Biochemist: The target is the HicB-like antitoxin of toxin-antitoxin system domain-containing protein: MRSIKIVVEKHPEGYTAYPLGIQGVVVGEGDTYEEALNDVRSAIQFHIETFGIGVLESEILEAFVAEASI

The starting antibody Fv is: VH: QITLKESGPTLVKPTQTLTLTCTFSGFSLSTTYEAVSWIRQPPGKALEWLASIDDHGFKANNPSLKSRLTVTKDTSKNQVVLTMTNMDPVDTATYYCARISQPKNSTTREDVWGQGTLVTVSS VL: DIQMTQSPSSLSTSVGDRVTITCRASQGISNYLAWYQQKPGKAPKLLIYAASTLHSGVASRFSGSGSGTDFTFTISSLQPEDVATYFCQQNYNTSPTFGQGTKLEIK

Computed backbone of the complex, before any changes:
Amino acid sequence: MRSIKIVVEKHPEGYTAYPLGIQGVVVGEGDTYEEALNDVRSAIQFHIETFGIGVLESEILEAFVAEASI
Amino acid sequence: QITLKESGPTLVKPTQTLTLTCTFSGFSLSTTYEAVSWIRQPPGKALEWLASIDDHGFKANNPSLKSRLTVTKDTSKNQVVLTMTNMDPVDTATYYCARISQPKNSTTREDVWGQGTLVTVSS
Amino acid sequence: DIQMTQSPSSLSTSVGDRVTITCRASQGISNYLAWYQQKPGKAPKLLIYAASTLHSGVASRFSGSGSGTDFTFTISSLQPEDVATYFCQQNYNTSPTFGQGTKLEIK
């Protein structure tokens, strides 16, 4: 079993989730944190079943969120 | 009811470019968990995967066919188009398009195939 | 790339018999293995995916097992309508490949 880092974003209309280190566009959605996380897990599974596990890129050791003024 | 139908020429000369269209109904490639694949089967031989394209436009081509393949979609027309260049008699096969789907919040996978179209490459 | 080898290439047996078809991958593919049924003149039909999960609407006499490199497809009691060619297919990497097929006939 392979561990995948997932980002979950809270928006006014709900939650959006996406994995890090996967080729292609994979997105999950939900009204709660848990729903979005579960949805993105299903989306990752579908993506792998369609295109194979080779869409998984190198392991990401850490991920950071930073702010920049523009 | 989900259906797919392959259309295009049934006879192609060597070196010509083949263009096949998969026209489908009952689903859309703008909906999550949708993909369309092209698979061919030479007479009496194994199936060979050619290309796939998903609802987000991510695509993959069979590397043994190199850059001969292009797959595109037109979501508004419910179509996926396969282009294959430099056709040769060994490319004679029945060509299928197939839909792969997983309903939201489900572990169930669903596949539906078109009836296929025989393409003969002959001088 | 990943080669899929099926055994046997053809099989002739009687209604009610247990049928077993094997598929071997040239490298480990975890459980990313599907089984298809193809009747003459028709498109393939998905029977099993993820090595052992029955596709919707598929009769319970069909089953699959295995992981890694060795996979088995079983019909517990052959019915006349099961005459077909059966294929395994890996979707482990970005270049799915199919086995050569097993033609199943009734004696």

Structural biologist: All structures and binding changes here are computed predictions, unconfirmed by measurement.

Biochemist: With each chain numbered sequentially, the first trial is heavy R109G. What happens?

Structural biologist: Heavy R109, in CDR-H3, only grazes target E49. The variant scores below its parent, the best design so far, and is dropped. It cannot be placed reliably on the target, so the contacts offer no explanation.

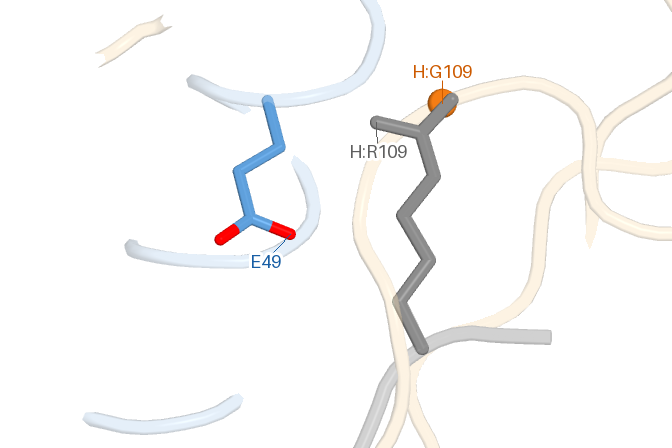
Heavy R109G is overlaid on the parent's pose near target E49, with the old side chain gray, the new one orange and the target's residues blue. These views use one predicted model apiece and draw its polar contacts as dashes; the text follows the consensus of the predictions, so the two can differ.

Biochemist: What about heavy A35V, in CDR-H1?

Structural biologist: The alanine has marginal contact with target F46 and T50. The substitution is predicted to be neutral and is not kept. Valine rests against target F46, T50 and F51, but heavy Y33 loses its packing with target S42, which may offset the gain.

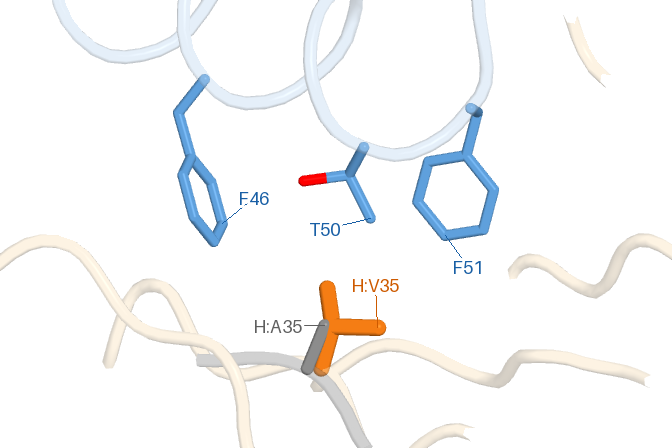
Heavy A35V is shown with target F46, T50 and F51.

Biochemist: How does light T94Q fare?

Structural biologist: This CDR-L3 threonine lies against target F51 and G54, and its backbone hydrogen-bonds to that of F51. The variant scores level with the parent, so threonine stays. Glutamine bonds to the backbone of target G54 and contacts G54 and V55, apparently an even trade.

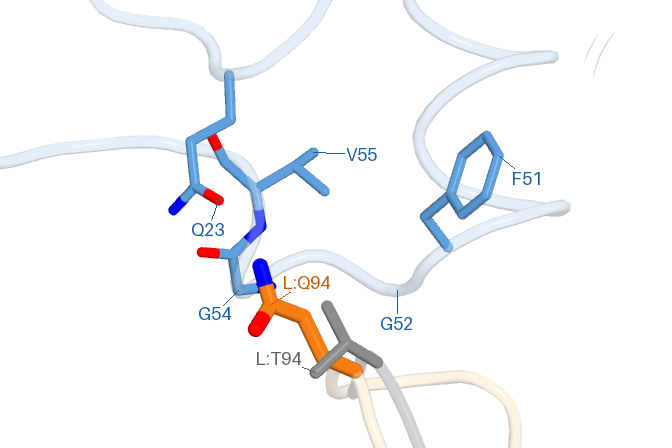
Light T94Q is shown with target Q23, F51, G52, G54 and V55.

Biochemist: And heavy Y33R?

Structural biologist: In CDR-H1, the tyrosine sits against target S42, A43 and F46, hydrogen-bonding to the D39 side chain and the backbones of D39 and A43. The variant is expected to be a stronger binder and becomes the parent. Arginine forms a salt bridge with target D39, bonds to the V27 backbone and still contacts A43 and F46. The charge pairing probably outweighs the hydrogen bonds lost elsewhere, from light N91 to target E49 and from light T94 to target F51.

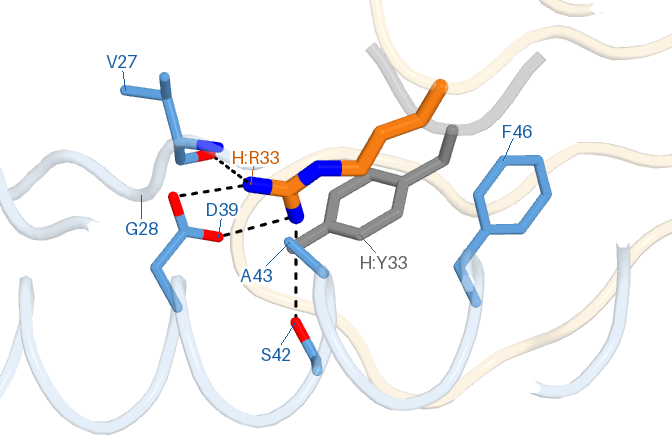
Heavy Y33R is shown with target V27, G28, D39, S42, A43 and F46.

Biochemist: What does heavy F58Y do?

Structural biologist: This CDR-H2 phenylalanine nestles among target Q23, G24, H47, F51 and V55. The substitution is predicted to be neutral and is set aside. Tyrosine keeps those contacts and hydrogen-bonds to target Q23, while heavy Q102 gains a bond to the backbone of target S42. Such bonds may only repay the cost of taking polar groups out of water.

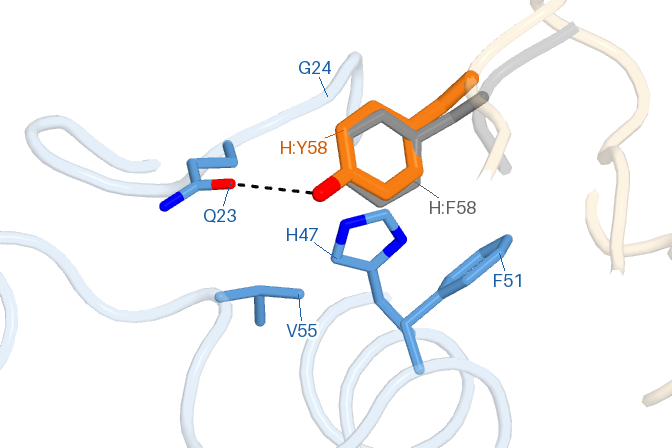
Heavy F58Y is shown with target Q23, G24, H47, F51 and V55.

Biochemist: And heavy S52M, also in CDR-H2?

Structural biologist: The serine contacts target F51. Methionine scores about the same, leaving the parent unchanged. It reaches target T50 as well as F51, and light N91 regains its bond to the backbone of target E49, but the added contact brings no evident advantage.

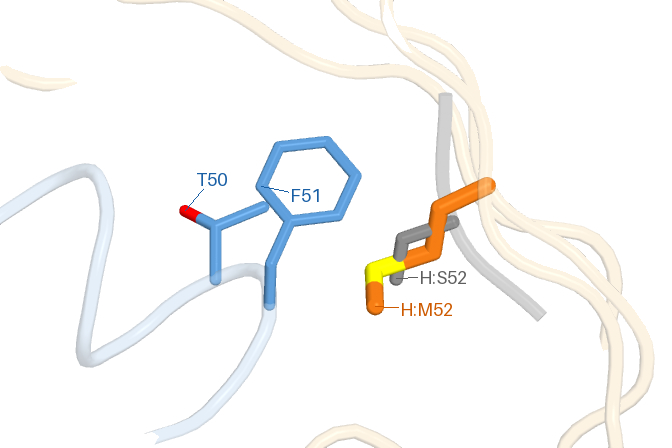
Heavy S52M is shown with target T50 and F51.

Biochemist: What about heavy S52D?

Structural biologist: Again the starting point is serine against target F51. This too is predicted to be neutral, and serine stays. Aspartate keeps that contact, while heavy Q102 and light N91 gain bonds to the backbones of target S42 and E49, respectively. The position seems tolerant of quite different side chains.

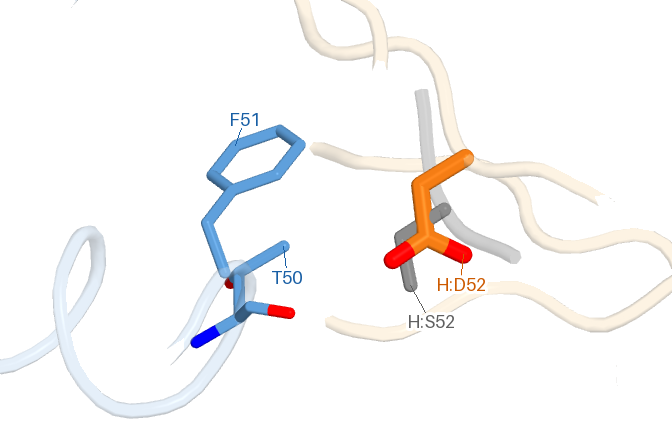
Heavy S52D is shown with target T50 and F51.

Biochemist: How does heavy T107M compare?

Structural biologist: This CDR-H3 threonine just brushes target S42. The variant scores on a par with the parent and is not retained. Methionine lies along target S42 and Q45, polar residues that probably offer little reward to a hydrophobic side chain.

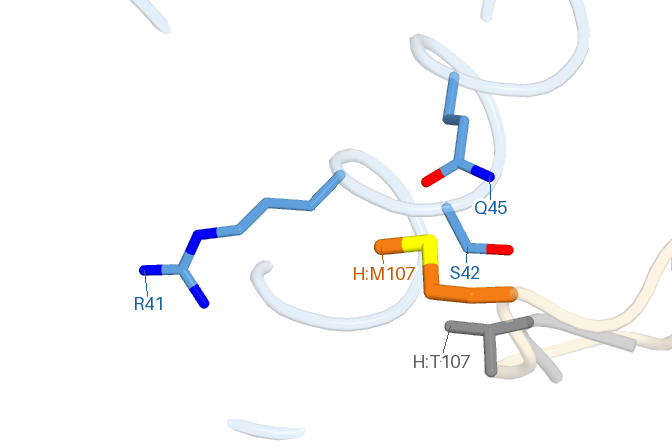
Heavy T107M is shown with target R41, S42 and Q45.

Biochemist: What happens with heavy D54T?

Structural biologist: The aspartate, in CDR-H2, sits against target F51. The variant is a poorer predicted binder, so aspartate remains. No dependable bound arrangement emerges for it. A branched side chain or the missing charge might disturb the loop, but that is conjecture.

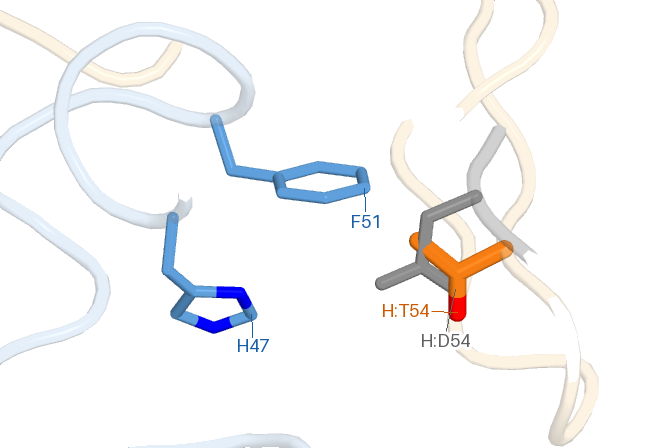
Heavy D54T is shown with target H47 and F51.

Biochemist: And heavy E34V, in CDR-H1?

Structural biologist: The glutamate makes only glancing contact with target F46. The variant is superior by the score and is carried forward alongside heavy Y33R. Valine also scarcely meets target F46, but heavy A35 now rests on target T50, and heavy Q102 bonds to the backbone of target S42. The effect is probably indirect: valine may settle the loop, or removing a negative charge may suit a site containing target D39 and E49.

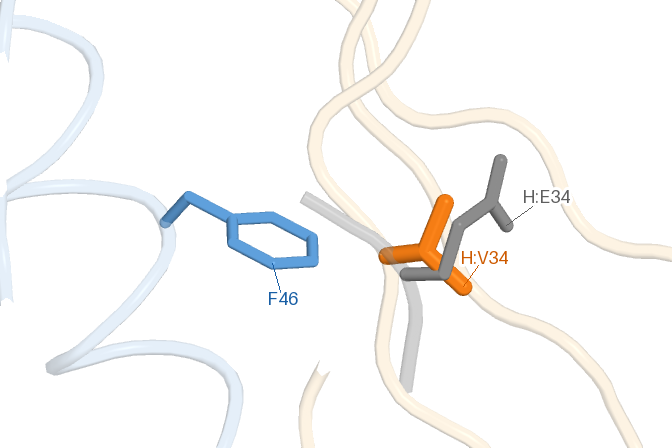
Heavy E34V is shown with target F46.

Biochemist: What does heavy F58Y do in this parent?

Structural biologist: The phenylalanine still contacts target Q23, G24, H47, F51 and V55. The substitution is predicted to be neutral and is not adopted. Tyrosine preserves the packing and bonds to target Q23, while heavy Q102 loses its bond to target S42, so the changes may cancel.

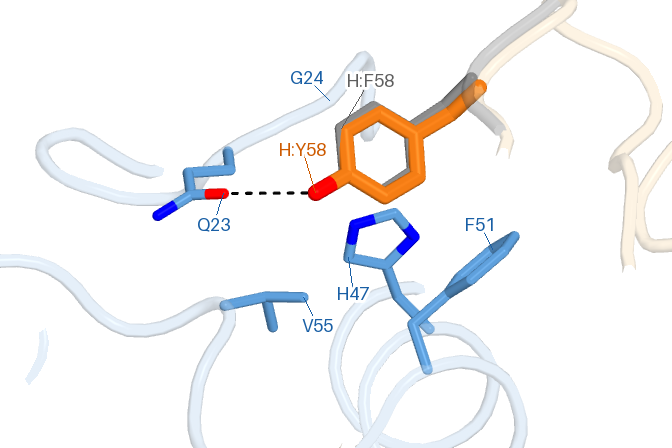
Heavy F58Y appears beside target Q23, G24, H47, F51 and V55.

Biochemist: How about heavy Q102Y?

Structural biologist: This CDR-H3 glutamine lies against target S42 and F46 and hydrogen-bonds to the S42 backbone. The substitution is predicted to be deleterious, and glutamine stays. Tyrosine retains only the contact with target F46. The slim, flexible amide probably reaches the helix backbone in a way the bulky ring cannot.

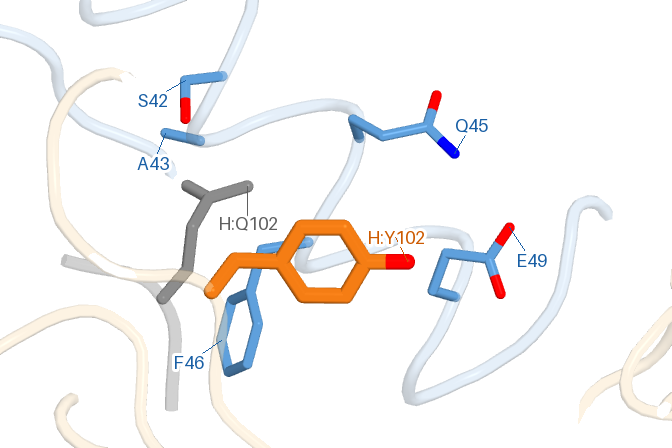
Heavy Q102Y is shown with target S42, A43, Q45, F46 and E49.

Biochemist: And light Y32N, in CDR-L1?

Structural biologist: The tyrosine leans on target I48 and E49. The variant scores about even with the parent and is not kept. Asparagine has no persistent contact with the target, and heavy Q102 loses its bond to target S42. Heavy N105 comes against target D39, however, which may compensate.

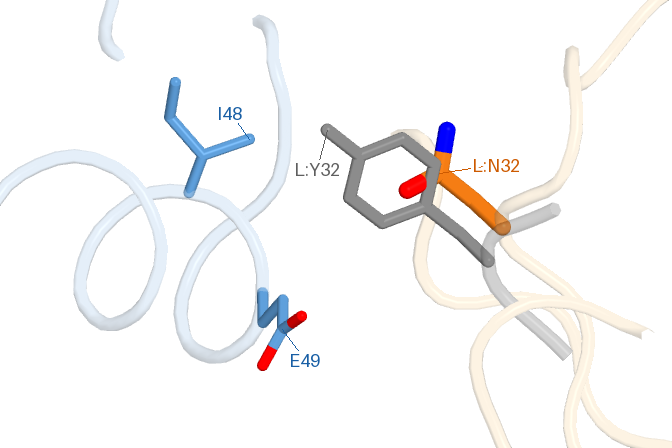
Light Y32N is shown with target I48 and E49.

Biochemist: What comes of light N93G?

Structural biologist: This CDR-L3 asparagine skims target F51, G52 and I53. The variant is a better predicted binder and becomes the parent. Glycine only brushes target F51 and G52, while heavy N105 gains contact with target D39. The local contacts do not explain the result, though glycine's backbone freedom might let the Fv sit more comfortably.

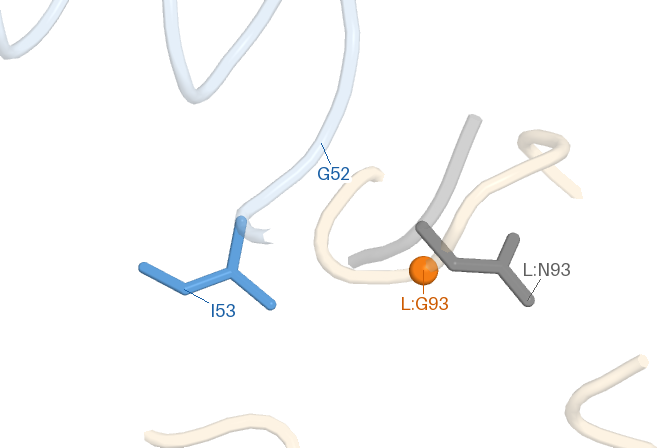
Light N93G is shown with target G52 and I53.

Biochemist: With that glycine in place, how does heavy F58Y fare?

Structural biologist: The ring starts among target Q23, G24, H47, F51 and V55. The variant scores level with the parent, so phenylalanine stays. Tyrosine bonds to target Q23 but loses contact with V55. In each background, its hydroxyl appears to bring no net benefit.

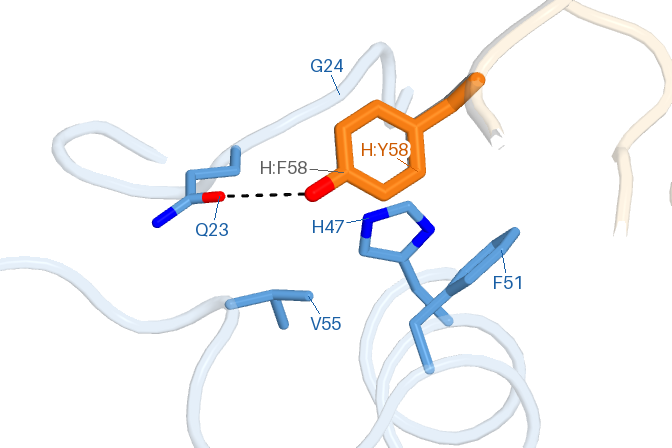
Heavy F58Y is drawn with target Q23, G24, H47, F51 and V55.

Biochemist: Which design is best overall?

Structural biologist: The one carrying heavy Y33R/E34V and light N93G. It scores far above the start, and its interface is predicted with moderate confidence. Its sequence is: VH: QITLKESGPTLVKPTQTLTLTCTFSGFSLSTTRVAVSWIRQPPGKALEWLASIDDHGFKANNPSLKSRLTVTKDTSKNQVVLTMTNMDPVDTATYYCARISQPKNSTTREDVWGQGTLVTVSS VL: DIQMTQSPSSLSTSVGDRVTITCRASQGISNYLAWYQQKPGKAPKLLIYAASTLHSGVASRFSGSGSGTDFTFTISSLQPEDVATYFCQQNYGTSPTFGQGTKLEIK

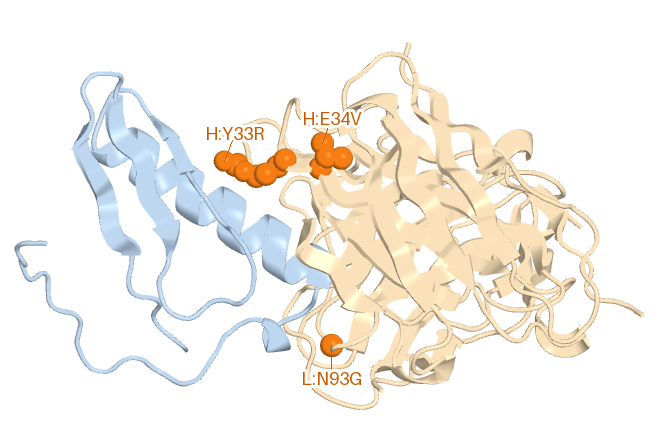
The whole final complex is shown with the target pale blue, the binder pale orange and the side chains that differ from the start as orange spheres.

Biochemist: What does this target want from a binder?

Structural biologist: The predictions favor polar anchors beside a packed patch around target F46 and F51. At heavy 33 they prefer arginine to tyrosine, probably because it pairs with target D39 while still lying against the helix. At heavy 102 they favor glutamine, which reaches the backbone of target S42. An aromatic ring at heavy 58 spans target Q23, G24, H47 and F51, with phenylalanine and tyrosine serving about equally. Heavy D54 and A60 also meet target F51, heavy I100 meets target F46, and light Y92 bonds backbone to backbone with target I53, although of these only heavy 54 is varied here.

At the fringe, the predictions favor valine at heavy 34 and glycine at light 93, even though both hardly reach the target. They argue against glycine at heavy 109, threonine at heavy 54 and tyrosine at heavy 102. They also give no reason to add bulk at heavy 35, 52 or 107, where extra contact leaves predicted binding about the same.